Interviewer: The target is DNA-deoxyinosine glycosylase, with this sequence: MKIHSFPYFINSETEILILGTMPGAMSLAKQEYYANPRNHFWKILYTLFEALPIPANFQEKVQFLKSNKIGLWDVLENCERKGSLDIHIKNKKENDFVDLFSEFPSITKIIFNGKQSHLFFSKKFGQIEGITYFVMPSTSPANTMTFENKLKIWSSCFK

The starting design is a 65-residue minibinder: QRPDNPFGDRRRLRRTIDTRNNIITDIYVADDGSTITRTITTTPDGPITVVTDDNDNDDDYYDDQ

Predicted starting complex, target first:
């Protein structure tokens, strides 16, 4: 089945861009980034920025990211995937990053949510000059690292 | 500059430094007893920090978020 990722949330003040590979099934169904309640993504960020509780409304989450100069996108624009597993990705096409960092020059850091997003990005685009890369343990429930350890590791990205 | 350390120096088991390739690898013990590896590579285009744990094979499954 052919699936499409979401539009980015990036603006002229964005300093940190967070990239996953492609939305999972629940995120696609709701058309919201990281919609699976077992995904640690929102809990990690809201904990680190001392903004708990996590709101139910996705537009509030977008404003929270904006207020903290955090952007969101995924590496892939479309692909064919069986179920939700990235290992079953076929016929992939990356989002167009060629001019992105010229358009948004305030971005100095990319945080890759999991190894596969970094692999796909770097294979196509390499290391972009002047941008620091962090490859973090995936927030997906498939990554069995505890929330506490994910939180500690992810905190280093936001000094 | 000193690399970021999510657990501080108090829990670092081992650091290796590969000066030929500009790689620093730190190994830490997490509170649950698992081993965490942090690798910092300094490239001409910028630094790359990778953090993994004993169970990092889970990222290869890319299960639903």
């Amino acid at each position: 089945m052919k699936i499409h990722s979401f539009p980015y949330f990036i603006n002229s003040e964005t300093e940190i861009l967070i990239l996953g590979t492609m939305p999972g099934a629940m995120s696609l169904a709701k058309q919201e980034y990281y919609a699976n309640p077992r995904n640690h993504f929102w809990k990690i960020l809201y904990t680190l920025f001392e903004a708990l509780p996590i709101p139910a409304n996705f537009q509030e989450k977008v404003q929270f990211l904006k207020s903290n100069k955090i952007g969101l996108w995924d590496v892939l624009e479309n692909c064919e995937r069986k179920g939700s597993l990235d290992i079953h990705i076929k016929n992939k096409k990356e989002n167009d990053f060629v001019d992105l960092f010229s358009e948004f020059p305030s971005i100095t850091k990319i945080i890759f949510n999991g190894k596969q997003s970094h692999l796909f990005f770097s294979k196509k685009f390499g290391q972009i000059e002047g941008i620091t890369y962090f490859v973090m343990p995936s927030t997906s429930p498939a990554n069995t690292m505890t929330f506490e350890n994910k939180l500690k590791i992810w905190s280093s990205c936001f000094k | 500059q000193r690399p970021d350390n999510p657990f501080g120096d108090r829990r670092r088991l081992r650091r290796t430094i590969d000066t030929r390739n500009n790689i620093i690898t730190d190994i830490y013990v997490a509170d649950d007893g698992s081993t965490i590896t942090r690798t910092i590579t300094t490239t001409p285009d910028g630094p790359i920090t990778v953090v993994t744990d004993d169970n990092d094979n889970d990222d290869d499954y890319y299960d639903d978020q």

How does it sit on the target?

Designer: The structures and binding effects here are all computed predictions, not laboratory measurements. The binder's fourth strand pairs with a target strand, its residues 47, 49 and 51 making backbone hydrogen bonds to the target's Tyr133 and Val135. On one side, the binder's early loop and third strand meet the target helix carrying Lys152 and Ile153. Its acidic tail lies across several target loops.

Interviewer: The first round puts alanine in place of the binder's Pro6, a loop residue resting against the target's Ile153. How does its affinity compare with the start?

Designer: It is predicted to fall short, so the start remains the parent sequence, the best so far and the basis for the next replacement. No reliable bound arrangement emerges. Proline restricts the backbone, so alanine may leave the loop too flexible.

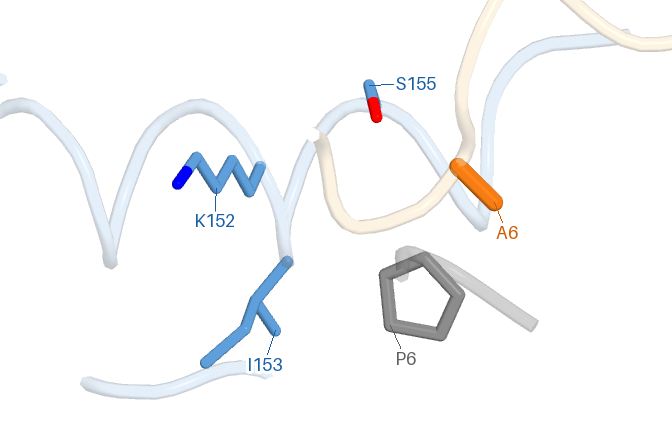
Alanine in place of binder Pro6, with the old side chain gray, the new one orange, and target residues Lys152, Ile153 and Ser155 blue. These views use one predicted model apiece and draw its polar contacts as dashes; a bond that most other predictions lack is treated as absent in the text.

Interviewer: The binder's Arg10, in the same loop, has no lasting target contact. Does phenylalanine in its place weaken or strengthen binding?

Designer: It greatly strengthens predicted binding, and this becomes the parent sequence. The ring lies against the target's Asn149, Lys152 and Ile153, while the binder's Asp9 takes over from Phe7 in packing against that lysine. The ring probably covers nonpolar surface on the helix, where arginine would bring positive charge near a lysine.

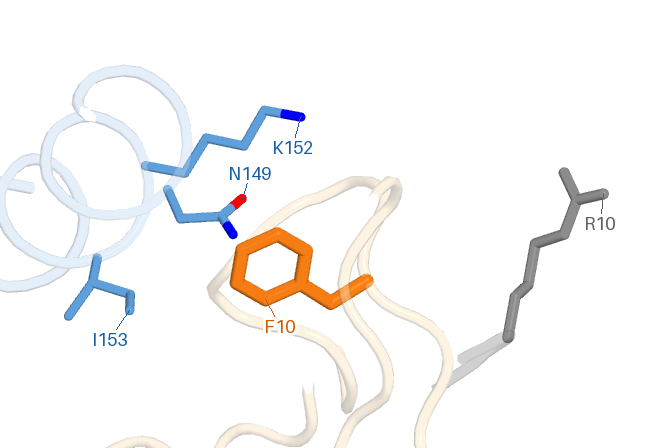
Phenylalanine in place of binder Arg10, with target Asn149, Lys152 and Ile153, the old binder overlaid on the new pose.

Interviewer: The binder's Pro6 now only grazes the target's Ser156 and Lys159. Does tyrosine in its place leave affinity intact?

Designer: No, predicted affinity drops. Tyrosine finds no stable partner, and the distant tail gains one hydrogen bond to the target and loses another. With both a small and a large replacement faring worse, proline's value may lie in shaping the loop.

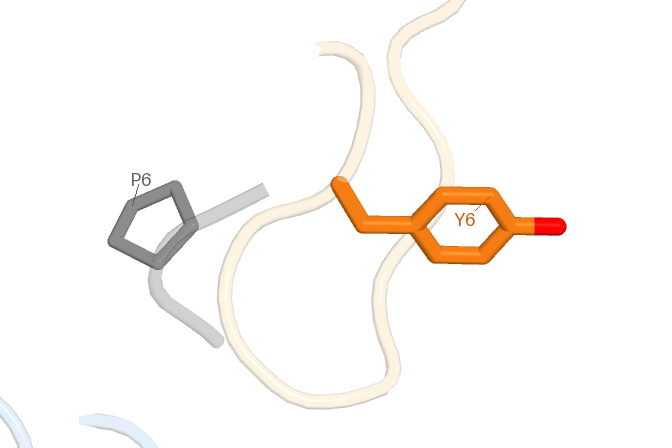
Tyrosine in place of binder Pro6, the old binder overlaid on the new pose, with no target residue near enough to draw.

Interviewer: Next come asparagine in place of the binder's Phe10, which lies on the target helix, and glutamate in place of its Asp32, a loop residue hydrogen-bonded to the target's Asn149. What's the verdict?

Designer: Unfavourable, with much weaker predicted binding. Glutamate keeps the hydrogen bond, but asparagine only brushes the target's Lys152, and the binder's Asp9 loses its salt bridge to that lysine. Losing the ring is the likelier cause, though the replacements aren't separated.

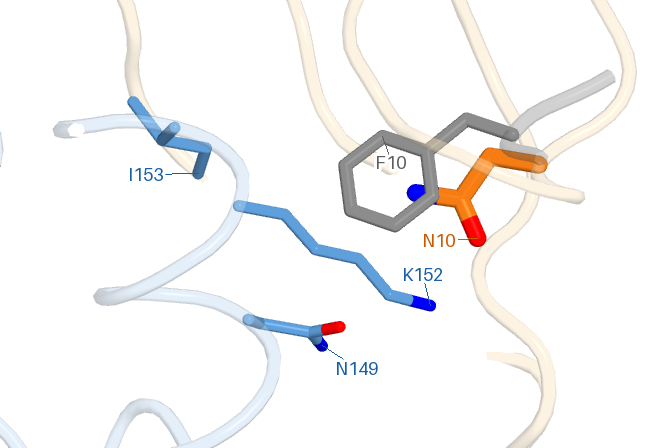
Asparagine in place of binder Phe10, with target Asn149, Lys152 and Ile153.

Interviewer: The binder's Ile48, on the fourth strand, nestles against the target's Gln127 and Tyr133. True or false: proline in its place would boost affinity.

Designer: False; computed affinity falls sharply, and no dependable pose is found. Proline lacks a backbone amide hydrogen and fits poorly within a sheet, so it probably distorts the pairing strand.

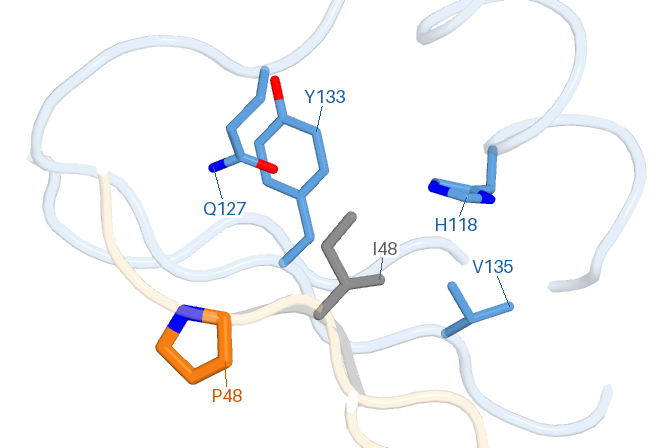
Proline in place of binder Ile48, with target His118, Gln127, Tyr133 and Val135.

Interviewer: What affinity change is expected from phenylalanine in place of Tyr61, a binder tail residue that just reaches the target's Asp86?

Designer: None to speak of is predicted, so the parent sequence stays. Phenylalanine holds no steady contact, although the backbone of the binder's Asp56 gains a hydrogen bond to the target's Lys115. The tyrosine hydroxyl seems dispensable.

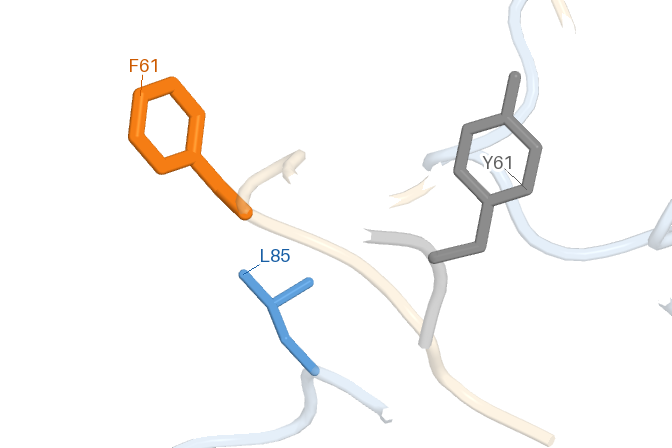
Phenylalanine in place of binder Tyr61, with target Leu85, the old binder overlaid on the new pose.

Interviewer: Further along the tail, Asp64 hydrogen-bonds to the target's Gly24 backbone and Ser27, and leans on its Tyr34. How does isoleucine in its place compare with the parent sequence?

Designer: It matches closely in predicted affinity and isn't kept. Isoleucine loses those bonds and only skims the target's Asn36, Ser84 and Pro141. Hydrogen bonds from a mobile tail may be worth little, since water competes for them.

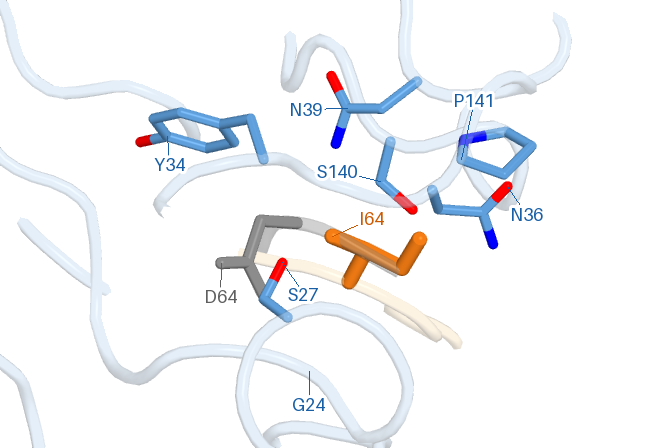
Isoleucine in place of binder Asp64, with target residues including Gly24, Ser27, Tyr34 and Asn36.

Interviewer: The tail's Asp60 lightly touches the target's Leu85 and Ala142. Does valine in its place weaken or strengthen binding?

Designer: It weakens modelled binding severely, leaving no trustworthy pose. Such faint contacts don't explain so large a loss.

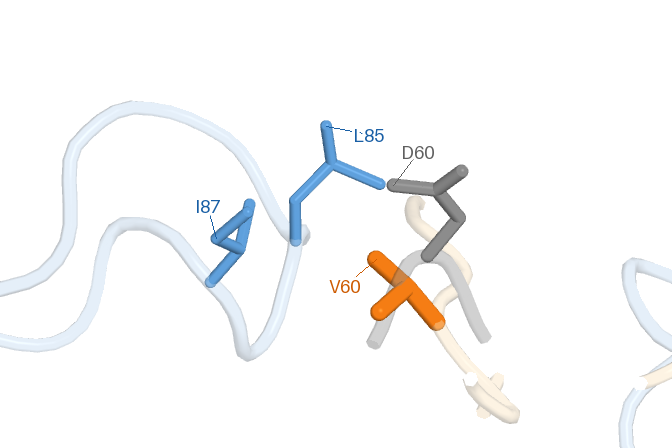
Valine in place of binder Asp60, with target Leu85 and Ile87.

Interviewer: On the binder's fourth strand, Thr49 makes backbone hydrogen bonds to the target's Tyr133 and Val135 and sits against its Phe134. Does isoleucine in its place leave affinity intact?

Designer: Predicted affinity actually increases, and isoleucine joins Phe10 in the parent sequence. The backbone bonds and packing partner stay the same. Both residues are beta-branched and suit a strand, but isoleucine presumably offers the target's aromatic ring a larger, fully nonpolar surface.

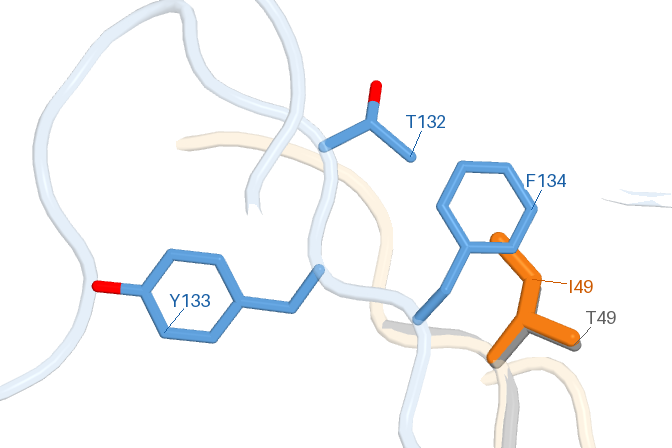
Isoleucine in place of binder Thr49, with target Thr132, Tyr133 and Phe134.

Interviewer: What's the verdict on leucine in place of the tail's Asp63, which grazes the target's Met22, Gly24, Ser84 and Ser140?

Designer: Neutral. Predicted binding is about the same, and the parent sequence stands. Leucine makes only glancing contacts, including the target's Leu85, Asp86 and Ala142, and apparently finds no pocket to fill.

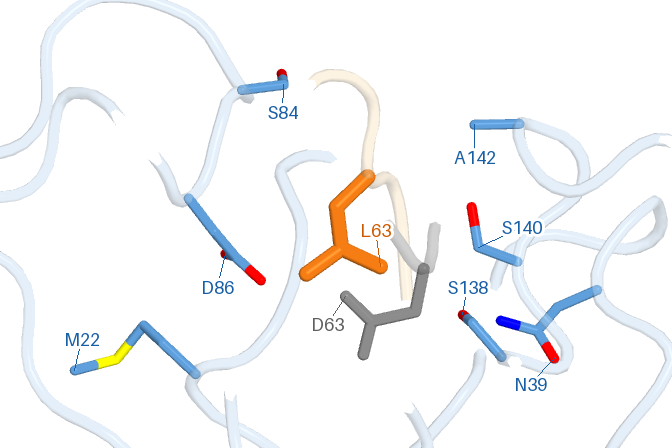
Leucine in place of binder Asp63, with target residues including Ser84, Asp86, Ser140 and Ala142.

Interviewer: True or false: lysine in place of the binder's Ile48, the strand residue against the target's Gln127 and Tyr133, would boost affinity.

Designer: False; predicted affinity goes far down, with no convincing bound structure. Lysine can form a normal strand backbone, so this result and the proline one together suggest that isoleucine's branched, nonpolar side chain itself matters.

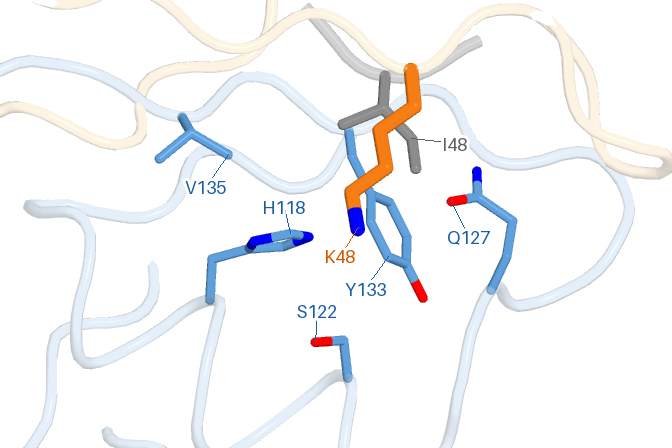
Lysine in place of binder Ile48, overlaid on the earlier design's pose, with target residues including Gln127, Tyr133 and Val135.

Interviewer: What change is expected from aspartate in place of the binder's Tyr61, which now brushes the target's Leu85?

Designer: Hardly any in computed affinity, so tyrosine stays. Aspartate faintly contacts the target's Leu85 and Ala142. With phenylalanine and aspartate both tolerated, this side chain probably contributes little.

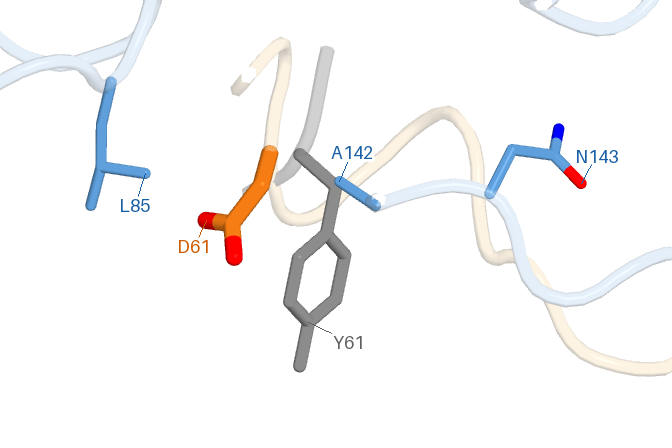
Aspartate in place of binder Tyr61, with target Leu85, Ala142 and Asn143.

Interviewer: Now take valine in place of the tail's loosely engaged Asp63, with serine in place of its Asp64, which in this parent sequence contacts the target's Asn36 through packing and a backbone hydrogen bond. How does the pair compare?

Designer: It comes out about level in predicted affinity, and neither is carried forward. Valine skims the target's Leu85 and Ala142, while serine hydrogen-bonds to its Asp86. The tail's end seems able to trade partners at little cost.

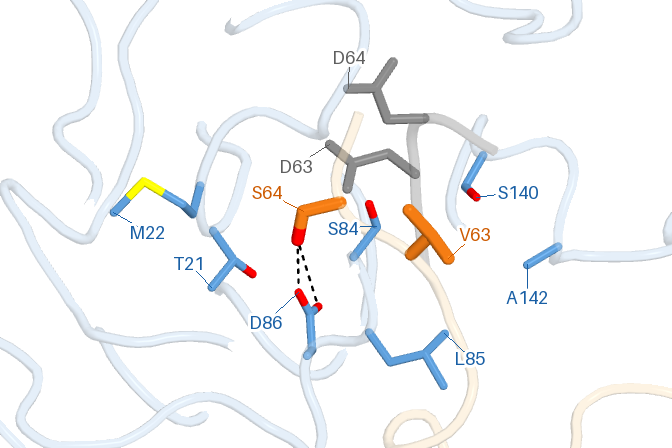
Valine and serine in place of binder Asp63 and Asp64, with target residues including Leu85, Asp86 and Ala142, the old binder overlaid on the new pose.

Interviewer: The binder's Ile36, on the third strand, rests on the target's Ile153, and the binder's Asp53, on the fourth, rests on the target's Met145. Do arginine in place of Ile36 and asparagine in place of Asp53 weaken or strengthen binding?

Designer: They weaken predicted binding greatly, and the binder can't be placed with confidence. A long, charged side chain at a nonpolar contact is a plausible cause, but neither replacement appears alone.

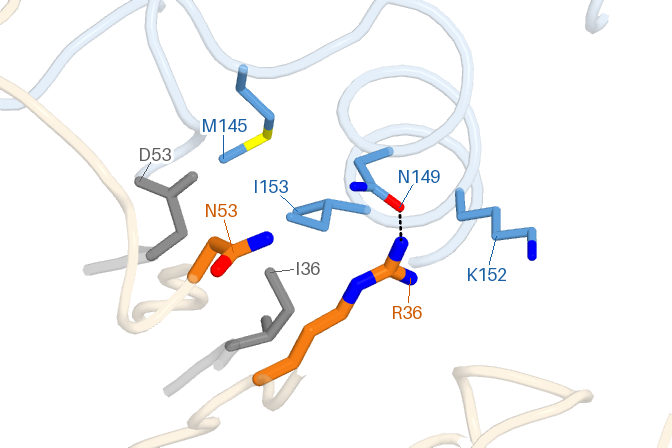
Arginine and asparagine in place of binder Ile36 and Asp53, with target Met145, Asn149, Lys152 and Ile153.

Interviewer: The binder's Thr43, on the third strand, just reaches the target's Gln127, and the tail's Asp63 still has only faint contacts. True or false: asparagine in place of Thr43 with arginine in place of Asp63 would boost affinity.

Designer: False; modelled affinity goes down. Arginine forms a salt bridge with the target's Asp86 and lies against its Gln116, while asparagine still only grazes Gln127. The binder's Pro47 gains a backbone hydrogen bond to that glutamine, and its Asp45 loses packing against the target's Glu129. These contacts don't show which replacement is responsible, but a new salt bridge evidently guarantees nothing.

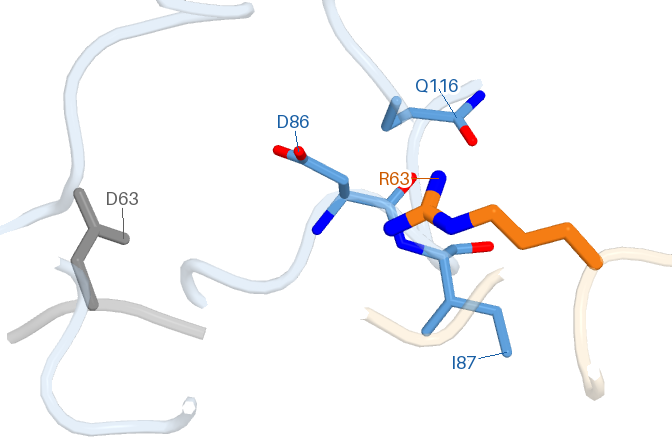
Arginine in place of binder Asp63, with target Asp86, Ile87 and Gln116, the old binder overlaid on the new pose.

Interviewer: The tail's Tyr62 lies against the target's Ser84 and Leu85, with a backbone hydrogen bond to the target's Ser140. Does leucine in its place leave affinity intact?

Designer: Yes, predicted affinity is intact, and the parent sequence stays. Leucine keeps no persistent contact, which suggests that the tyrosine's contacts add little.

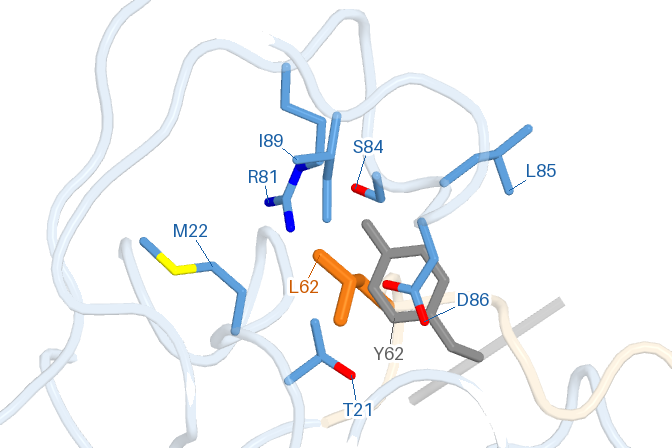
Leucine in place of binder Tyr62, with target residues including Ser84, Leu85 and Asp86.

Interviewer: The binder's loop residue Asp45 touches the target's Gln127 and like-charged Glu129, and shares a backbone hydrogen bond with the target's Gly130. What about lysine in place of Asp45, with glycine in place of the binder's Asp53, which rests on the target's Met145? True or false: affinity would rise.

Designer: True, predicted affinity goes up, and both enter the parent sequence. Lysine keeps those contacts and adds a hydrogen bond to the backbone of the target's Gln127, a residue that now also bonds with the binder's Thr43 and Gly46. Glycine scarcely reaches the target's Met145 and Ile153, and the binder's Asp9 and Phe10 lose some packing on the helix. Relief of repulsion beside the target's Glu129 is a reasonable explanation, but glycine's share can't be separated out.

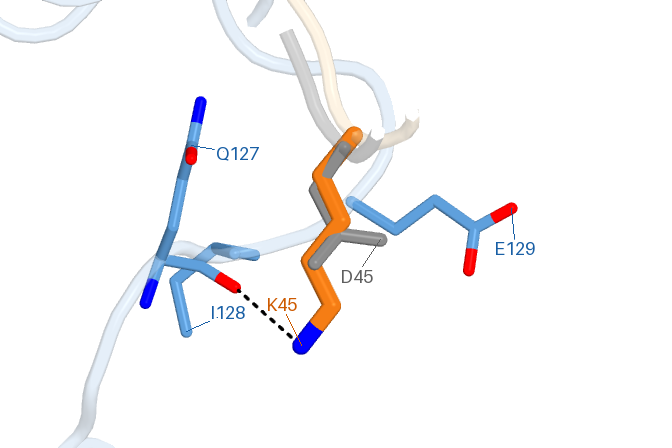
Lysine in place of binder Asp45, with target Gln127, Ile128 and Glu129.

Interviewer: Which design ranks best overall?

Designer: The one with phenylalanine in place of Arg10, lysine in place of Asp45, isoleucine in place of Thr49 and glycine in place of Asp53. It has a confidently modelled interface and is predicted to bind far better than the start. Its sequence is: QRPDNPFGDFRRLRRTIDTRNNIITDIYVADDGSTITRTITTTPKGPIIVVTGDNDNDDDYYDDQ

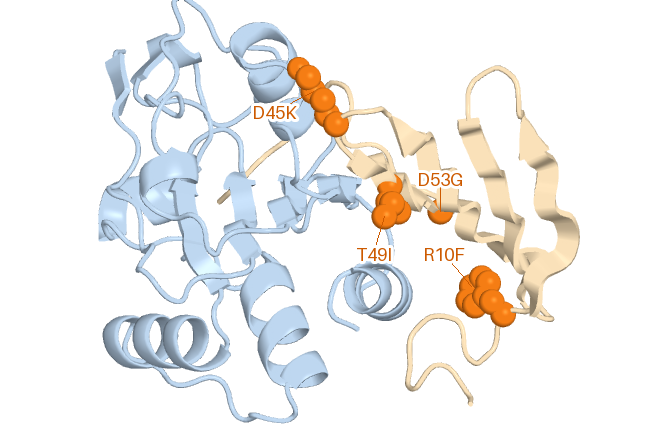
The whole final complex, with the target pale blue, the binder pale orange, and side chains that differ from the start as orange spheres.

Interviewer: So what does this target want from a binder?

Designer: The predictions favour a strand paired with the target's Tyr133 to Val135, with branched, nonpolar side chains at binder positions 48 and 49. At the target's Lys152 and Ile153, they favour an aromatic ring at binder position 10 and probably a nonpolar residue at 36. Lysine at binder position 45, beside the target's Glu129, is favoured together with glycine at 53.

Within the binder, they favour keeping Pro6 and Asp60, and avoiding proline or lysine at 48. Arginine at 36 or 63 is suspect, though each appears only in a pair. Otherwise, tail positions 61 to 64 accept varied side chains with no predicted gain, so the strand pairing and the helix contact appear to carry the interface.